# Reshaping a nanobody interface on a sponge cupin

The target was a cupin 2 conserved barrel domain-containing protein from *Amphimedon queenslandica*: MASNLEVGEKIESFFTITRIYSSQDGESHFGTVKIKMKGKGDIGSISDIIPSTGLMFRETPSSYNYSWHTAPRRQFIVNLDASVQVTVSSGEKRILKEGEVFFVEDTTGKGHFSESVDGKVRRSVFLPVPDDYKLPTDC

The starting binder was a 117-residue nanobody: QVQLVESGGGLVQAGDSLRLSCAASGRTDSVYHMGWFRQAPGKERERVASINLDDGGTDYADSVKGRFTISRDNAKRTLYLQMNTLKPEDTAVYYCAALDTGYEGYWGQGTQVTVSS

Backbone model:
Amino acid sequence: MASNLEVGEKIESFFTITRIYSSQDGESHFGTVKIKMKGKGDIGSISDIIPSTGLMFRETPSSYNYSWHTAPRRQFIVNLDASVQVTVSSGEKRILKEGEVFFVEDTTGKGHFSESVDGKVRRSVFLPVPDDYKLPTDC
Amino acid sequence: QVQLVESGGGLVQAGDSLRLSCAASGRTDSVYHMGWFRQAPGKERERVASINLDDGGTDYADSVKGRFTISRDNAKRTLYLQMNTLKPEDTAVYYCAALDTGYEGYWGQGTQVTVSS
């Protein structure tokens, strides 16, 4: 047993994604979702199954111009091949990059503003969740 | 599948009021968000006011708060923008816009508002 090496190496692993949500006063915010990852070894790690009500594919042109809005439903979004800049009601901005997963749930309030940052068509996958899904926040 | 037609623009003097209307037609059942946007020459299009059709929540650009009011008449499928105390910097083409739950965006052709000093 490599006791001193192995004792300090058991670290919980998370898949961390950006969250967009509304507080009770109607302001929108960036937050964090930490999805717990299980397993190690040759096959890597995997989360528990997260329920989804469906799958949508979207292509957003770089000229897309209805950018300031609330989310129509609670959903994961996976950017496949382009970035998007999101602005929340305080004016805080983040670039959500190609390959990034994020969760939008600001279905009420002031909403957020989205705009293209790289001049290309953005392909993405939307995965709505059931209305009663409990988001794993602040693990 | 959604058509938006604005009306009510024109030439007015500073301090005047103006009311814009936006008639929505077509498949409007899935529209959940609407707004007014404007674009002055040489500037980017900016949001002026918006309304969430699910909860009635509204939001305004800082430059128009207290002067402009967005409202709707669901029976007539009409969106309004009441613009009071108009200023020369409000001069722009004003666009009505709608977003449906499939993220399809719809725009009107715009109506010119010109405010002379």
């Amino acid at each position: 047993m490599a006791s001193n090496l192995e004792v300090g190496e058991k670290i919980e692993s998370f898949f961390t994604i950006t969250r967009i949500y509304s507080s009770q006063d109607g302001e929108s915010h960036f937050g964090t979702v930490k999805i717990k990852m299980k397993g190690k070894g040759d096959i890597g790690s995997i989360s528990d199954i997260i329920p989804s009500t469906g799958l949508m594919f979207r292509e957003t042109p770089s000229s897309y111009n209805y950018s300031w809005h609330t989310a129509p439903r609670r959903q994961f979004i996976v950017n496949l091949d382009a970035s998007v800049q999101v602005t929340v009601s305080s004016g805080e901005k983040r670039i959500l990059k190609e390959g990034e997963v994020f969760f939008v749930e600001d279905t009420t309030g002031k909403g957020h503003f989205s705009e293209s940052v790289d001049g290309k068509v953005r392909r993405s996958v939307f995965l709505p969740v059931p209305d009663d899904y409990k988001l794993p926040t602040d693990c | 599948q959604v058509q938006l037609v604005e009306s009510g623009g024109g030439l007015v003097q500073a301090g005047d009021s103006l009311r814009l209307s936006c008639a929505a037609s077509g498949r409007t059942d899935s529209v959940y968000h609407m707004g007014w946007f404007r674009q002055a020459p040489g500037k980017e299009r900016e949001r002026v006011a918006s309304i969430n059709l699910d909860d009635g929540g509204t939001d305004y650009a800082d430059s128009v708060k207290g002067r402009f009011t967005i409202s709707r008449d669901n029976a007539k499928r009409t969106l309004y923008l009441q613009m009071n105390t108009l200023k020369p910097e409000d001069t722009a083409v004003y666009y009505c816009a709608a977003l449906d739950t499939g993220y399809e965006g719809y725009w009107g052709q715009g109506t010119q508002v010109t405010v002379s000093s």

The site centred on a target loop running from Tyr64 to Arg73, with neighbouring strand residues Arg58 and Phe126 and a second loop from Thr107 to Lys110. Binder residues His33, Phe37, Ala97, Leu99 and Trp107 surrounded target Tyr66. Numbering is sequential along each chain and follows no antibody scheme.

Nothing was measured: the structures were predicted, and every outcome was inferred from them. Each round altered the current lead, the best design up to that point.

## Around target Tyr66 and the adjoining strands

Round 1 introduced Gly105→Asn in CDR3, and the ranking was essentially unchanged. The glycine had no consistent partner, whereas the asparagine rested against target Tyr66. Binder Trp107, however, lost its hydrogen bond and packing with target Asn65, so gain and loss may have cancelled. The starting design remained the lead.

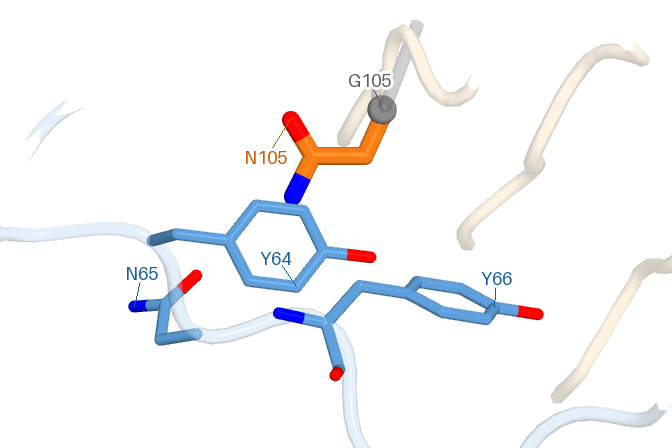
Gly105→Asn is shown with the old residue in gray, the new side chain in orange, and target Tyr64, Asn65 and Tyr66 in blue. These views use one predicted model apiece and draw its polar contacts as dashes; the text goes by what most predictions agree on, which may be fewer bonds.

In round 2, Gly35→Ile in CDR1 ranked worse and was discarded. The glycine had only grazed target Tyr66, and the variant could not be placed reliably on the target. A branched side chain may have crowded the space beside the tyrosine ring.

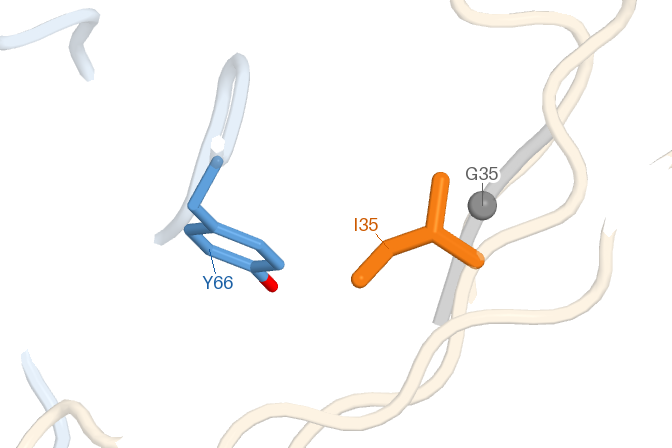
Gly35→Ile is shown beside target Tyr66.

Round 3 tested His33→Tyr, also in CDR1, which scored below the current lead. The histidine had hydrogen-bonded to target Tyr66 through both backbone and side chain while lying against Tyr66 and His69. No dependable complex emerged with tyrosine, whose larger ring probably could not reproduce that geometry. Histidine stayed.

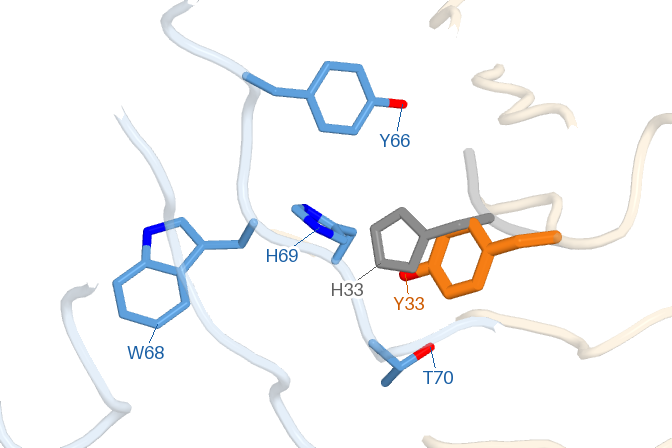
His33→Tyr is shown with target Tyr66, Trp68, His69 and Thr70.

With Gly102→Asn in CDR3, round 4 improved the modelled interface, and the replacement was carried forward. The glycine had brushed target Arg73, and the asparagine lightly touched Met56 as well. Binder Tyr32 gained a hydrogen bond to target His69, while binder Tyr103 lost its backbone bond to target Arg58. Such faint direct contacts explain little, and the benefit may have come from a change in loop shape.

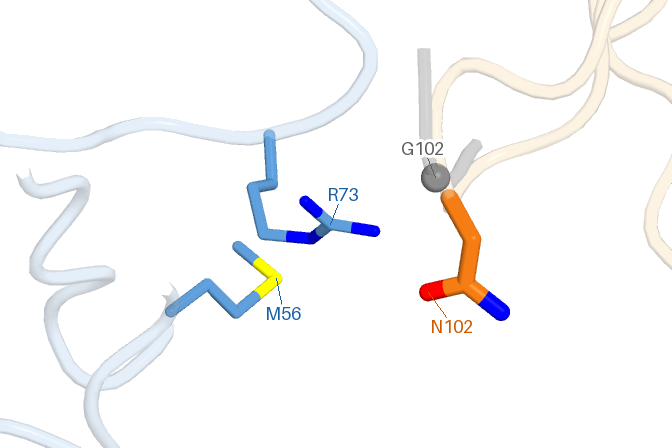
Gly102→Asn is shown with target Met56 and Arg73.

Round 5 combined Gly35→Tyr + Asp55→Gly, in CDR1 and CDR2, and ranked far worse. In the lead, Gly35 lay at the edge of target Tyr66 and Asp55 leaned on target Thr108; the variant had no trustworthy binding arrangement and was dropped. Crowding at position 35 would agree with round 2, although the effects of the two replacements could not be separated.

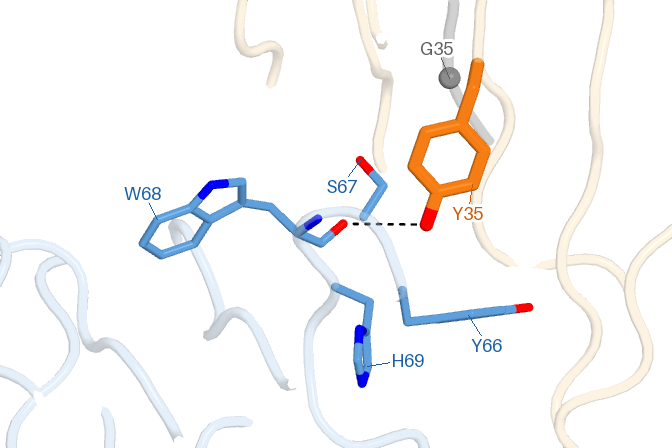
Gly35→Tyr is shown with target Tyr66, Ser67, Trp68 and His69.

In round 6, His33→Lys + Asp59→Glu scored far below the current lead, and neither was kept. The first exchanged the ring bonded to target Tyr66 for a flexible cation, and the second lengthened the CDR2 acid lying against target Lys110. The predicted complex was too uncertain to interpret. Round 3 made the missing histidine a plausible cause, without clearing the glutamate.

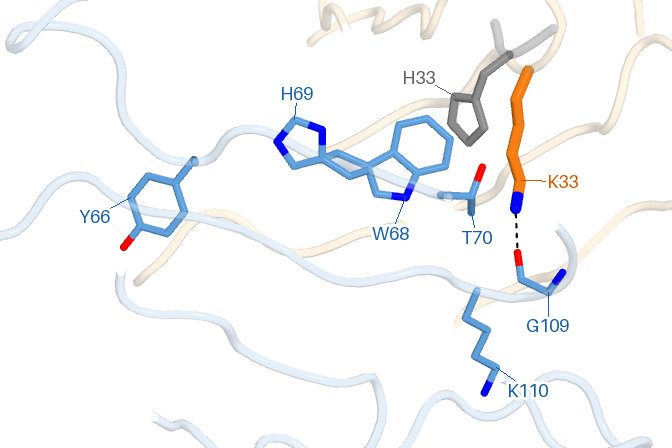
His33→Lys is shown with target Tyr66, Trp68, His69, Thr70, Gly109 and Lys110.

Round 7 paired Met34→Leu + Tyr103→Ile, in CDR1 and CDR3, and the modelled interaction became weaker. Leu34 lacked the backbone hydrogen bond that methionine had made to target Tyr66. Tyr103 had spread across target Arg58, His69, Pro72 and Phe126 and hydrogen-bonded to Gln75. Isoleucine kept Arg58 and Pro72, adding Tyr64 and a backbone bond to Arg58, but lost the rest. Binder Tyr32 also lost its bond to target His69. Either replacement could have been responsible, and both were discarded.

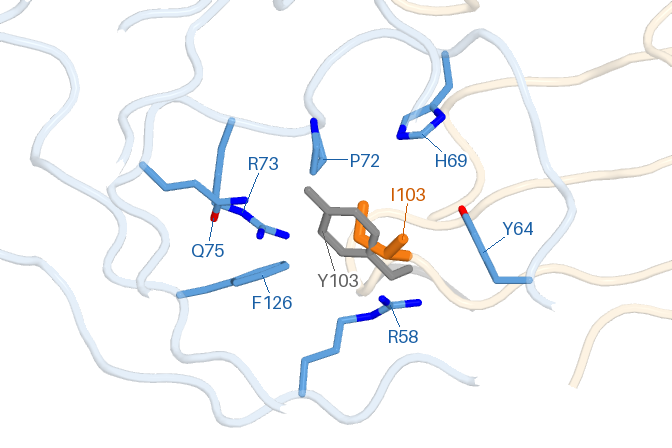
Tyr103→Ile is shown with target Arg58, Tyr64, His69, Pro72, Gln75 and Phe126.

## CDR2 and the target's Lys110 loop

Round 8 introduced Gly57→Tyr in CDR2, which ranked better and joined Asn102 in the lead. Where glycine had made no lasting contact, tyrosine settled against target Gly26, Gly109 and Lys110. Glycines leave their backbone exposed and lysine offers a long aliphatic stem, so this patch probably suited a flat aromatic ring.

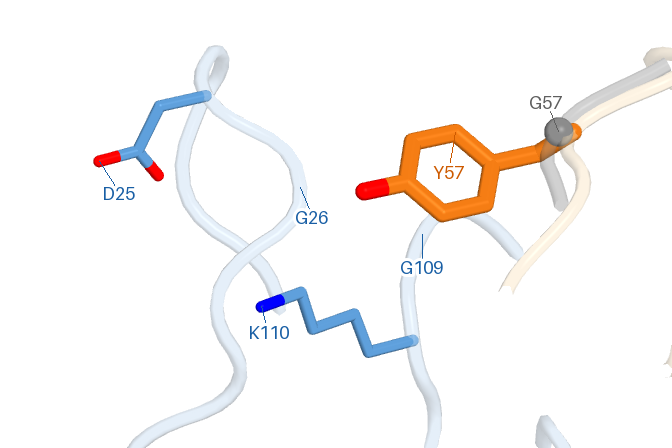
Gly57→Tyr is shown with target Asp25, Gly26, Gly109 and Lys110.

## CDR3 against target Tyr66 and His69

In round 9, Ala97→Ile made the modelled interface deteriorate sharply and was rejected. Both side chains touched target Tyr66, but with isoleucine that tyrosine lost its backbone bond from binder Met34 and its contact with binder Phe37, which met target Ser67 instead. The bond from binder Trp107 to target Asn65 also vanished, and a new one from binder Asp55 to target Gly109 did not compensate. The added bulk apparently disturbed its neighbours.

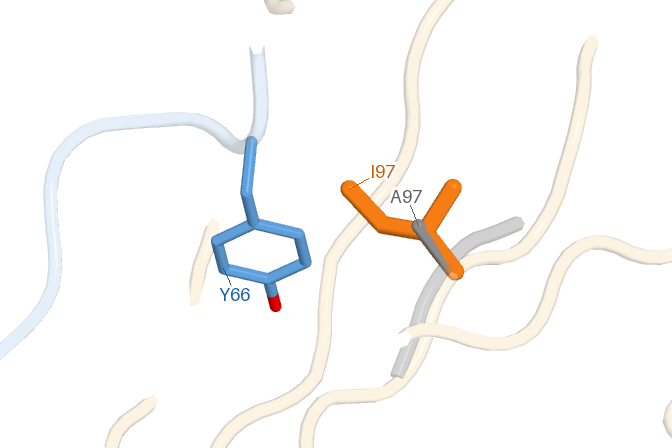
Ala97→Ile is shown beside target Tyr66.

Leu99→Lys, in round 10, ranked far worse and was set aside. Like leucine, lysine lay against target Tyr66 and His69, and it even added hydrogen bonds to Tyr64 and His69. It also brought a positive charge close to target Arg58. Repulsion and the cost of shielding a charge from water probably outweighed the new bonds.

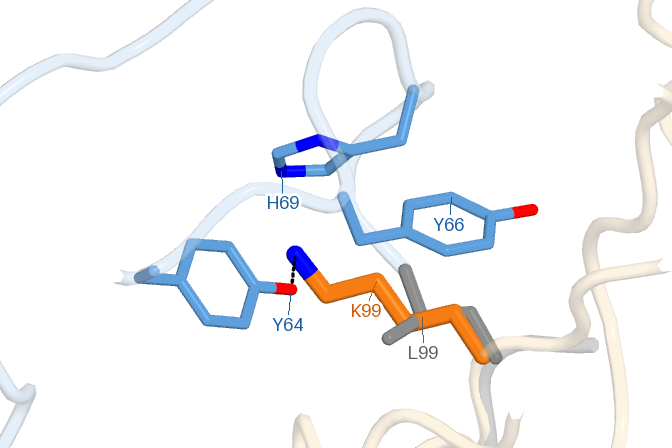
Leu99→Lys is shown with target Tyr64, Tyr66 and His69.

Round 11 tested Asp55→Glu + Leu99→Val, which scored far below the current lead and was not retained. The pair lengthened the CDR2 side chain against target Thr108 and shortened the one against target Tyr66 and His69. Without a credible model of the complex, this round could not apportion the loss.

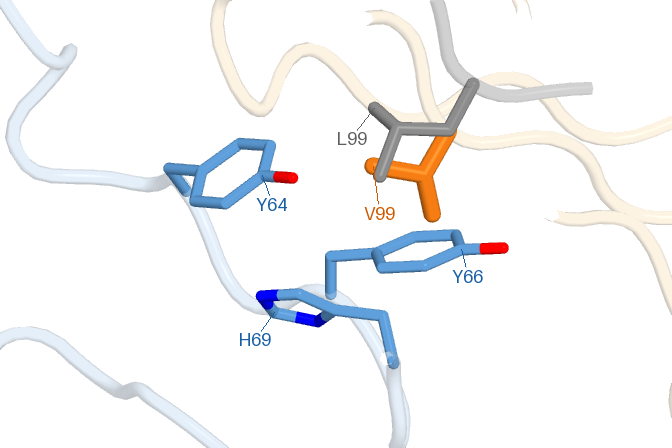
Leu99→Val is shown with target Tyr64, Tyr66 and His69.

In round 12, Tyr103→Met ranked about level with the lead, so tyrosine remained. Methionine preserved the packing against target Arg58, His69, Pro72 and Phe126, and exchanged the Gln75 hydrogen bond for a backbone bond to Arg58. Since the shorter isoleucine had missed His69 and Phe126, reach may have mattered more here than aromatic character.

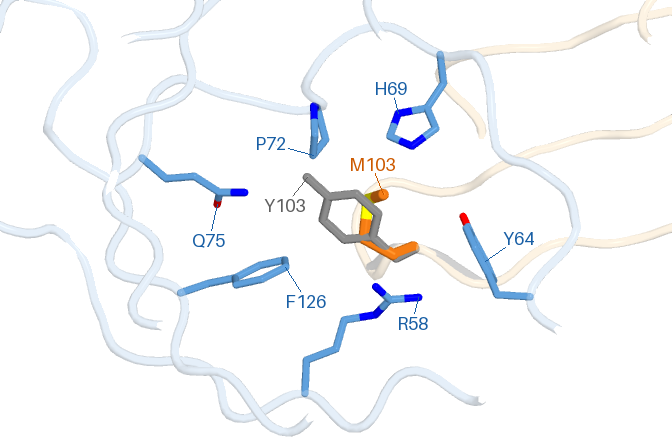
Tyr103→Met is shown with target Arg58, Tyr64, His69, Pro72, Gln75 and Phe126.

Round 13 made Leu99→Val alone, and the modelled interaction grew much weaker. Valine lost leucine's hold on target Tyr66 and His69 and found no stable substitute. Binder His33 lost its bonds and packing with target Tyr66, bonding instead to the backbone of target Trp68. Leucine, which was kept, thus seemed to support its neighbour's position too, and valine alone could have accounted for round 11.

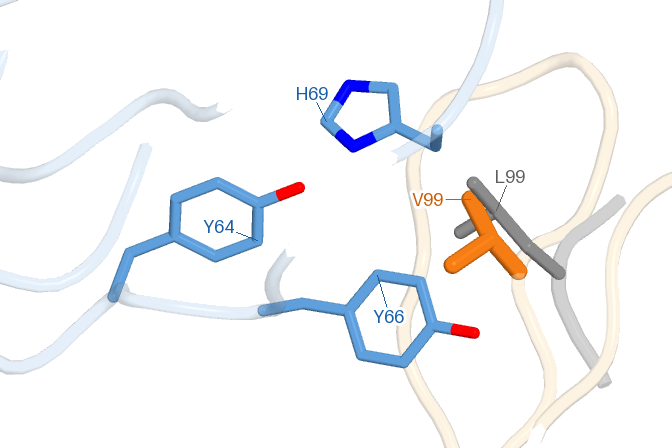
Leu99→Val is shown beside target Tyr64, Tyr66 and His69.

## The flanks at target Thr108 and Tyr64

In round 14, Asp55→Pro in CDR2 ranked worse and was dropped. Aspartate had sat against target Thr108, which proline only skimmed, although binder Asn52 gained packing with target Thr70. The looser contact or proline's restricted backbone may explain the decline.

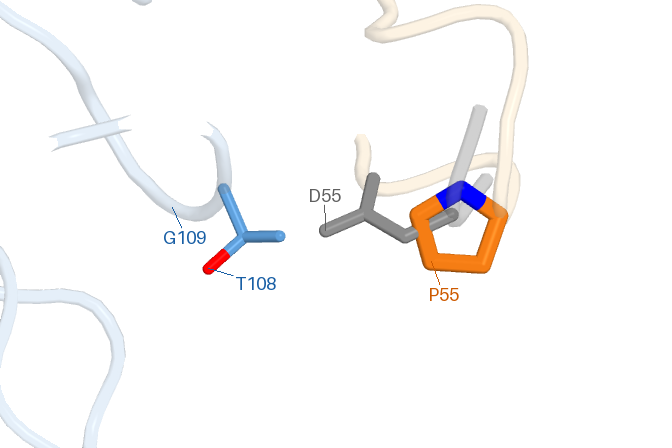
Asp55→Pro is shown with target Thr108 and Gly109.

Round 15 combined Asp54→Pro + Gly105→Ala, which scored far above the current lead, and both were adopted. Position 54 in CDR2 had no persistent target contact before or after, whereas Ala105 in CDR3 reached target Tyr64, which glycine had not. Binder Phe37 and Arg47 gained contact with target Ser67, with Arg47 leaving target Trp68 and approaching the like-charged Lys110. Target Tyr66 lost its backbone bond from binder Met34 and its contact with binder Ala97. These mixed changes did not readily explain so large a gain. Both replacements may have stiffened their loops, but neither was tested alone.

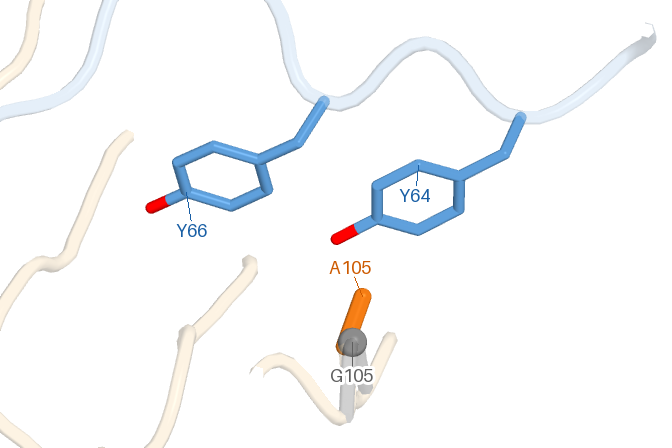
Gly105→Ala is shown with target Tyr64 and Tyr66.

## The interface as a whole

The best design carried Asp54→Pro + Gly57→Tyr + Gly102→Asn + Gly105→Ala. It ranked far better than the start, and its interface was predicted with confidence.

Its sequence was: QVQLVESGGGLVQAGDSLRLSCAASGRTDSVYHMGWFRQAPGKERERVASINLPDGYTDYADSVKGRFTISRDNAKRTLYLQMNTLKPEDTAVYYCAALDTNYEAYWGQGTQVTVSS

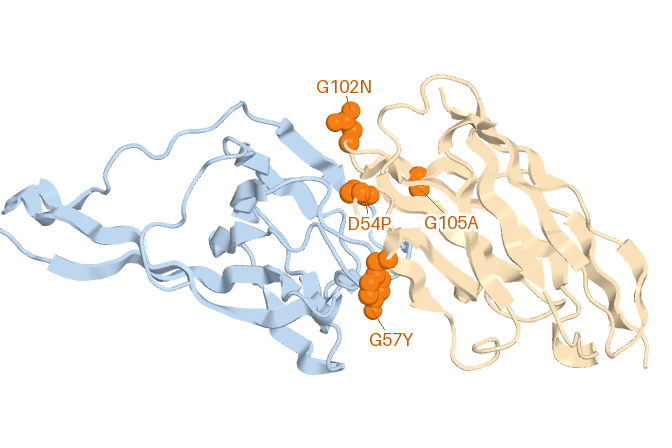
The whole final complex is shown with the target in pale blue, the binder in pale orange, and side chains that differ from the start as orange spheres.

The predictions favored a binder that held target Tyr66 and His69 with a hydrogen-bonding histidine at 33 and a hydrophobic leucine at 99, assisted at Tyr66 by the framework aromatics Phe37 and Trp107. Binder Tyr32, Asn52 and Thr101 secured the target stretch from Thr70 to Arg73, while position 103 accepted a long tyrosine or methionine reaching target Phe126. At the target's Lys110 loop, the models preferred tyrosine at binder position 57, flanked by Asp55 bonding to the target Gly109 backbone and Asp59 forming a salt bridge with Lys110. They also favored binder Asn102, and Pro54 together with Ala105.

The predictions argued against bulk at binder positions 35 and 97, tyrosine or lysine in place of His33, a shorter or positively charged residue at 99, and proline at 55. Overall, they rewarded keeping the close-fitting side chains around target Tyr66 while extending contact at the margins of the site.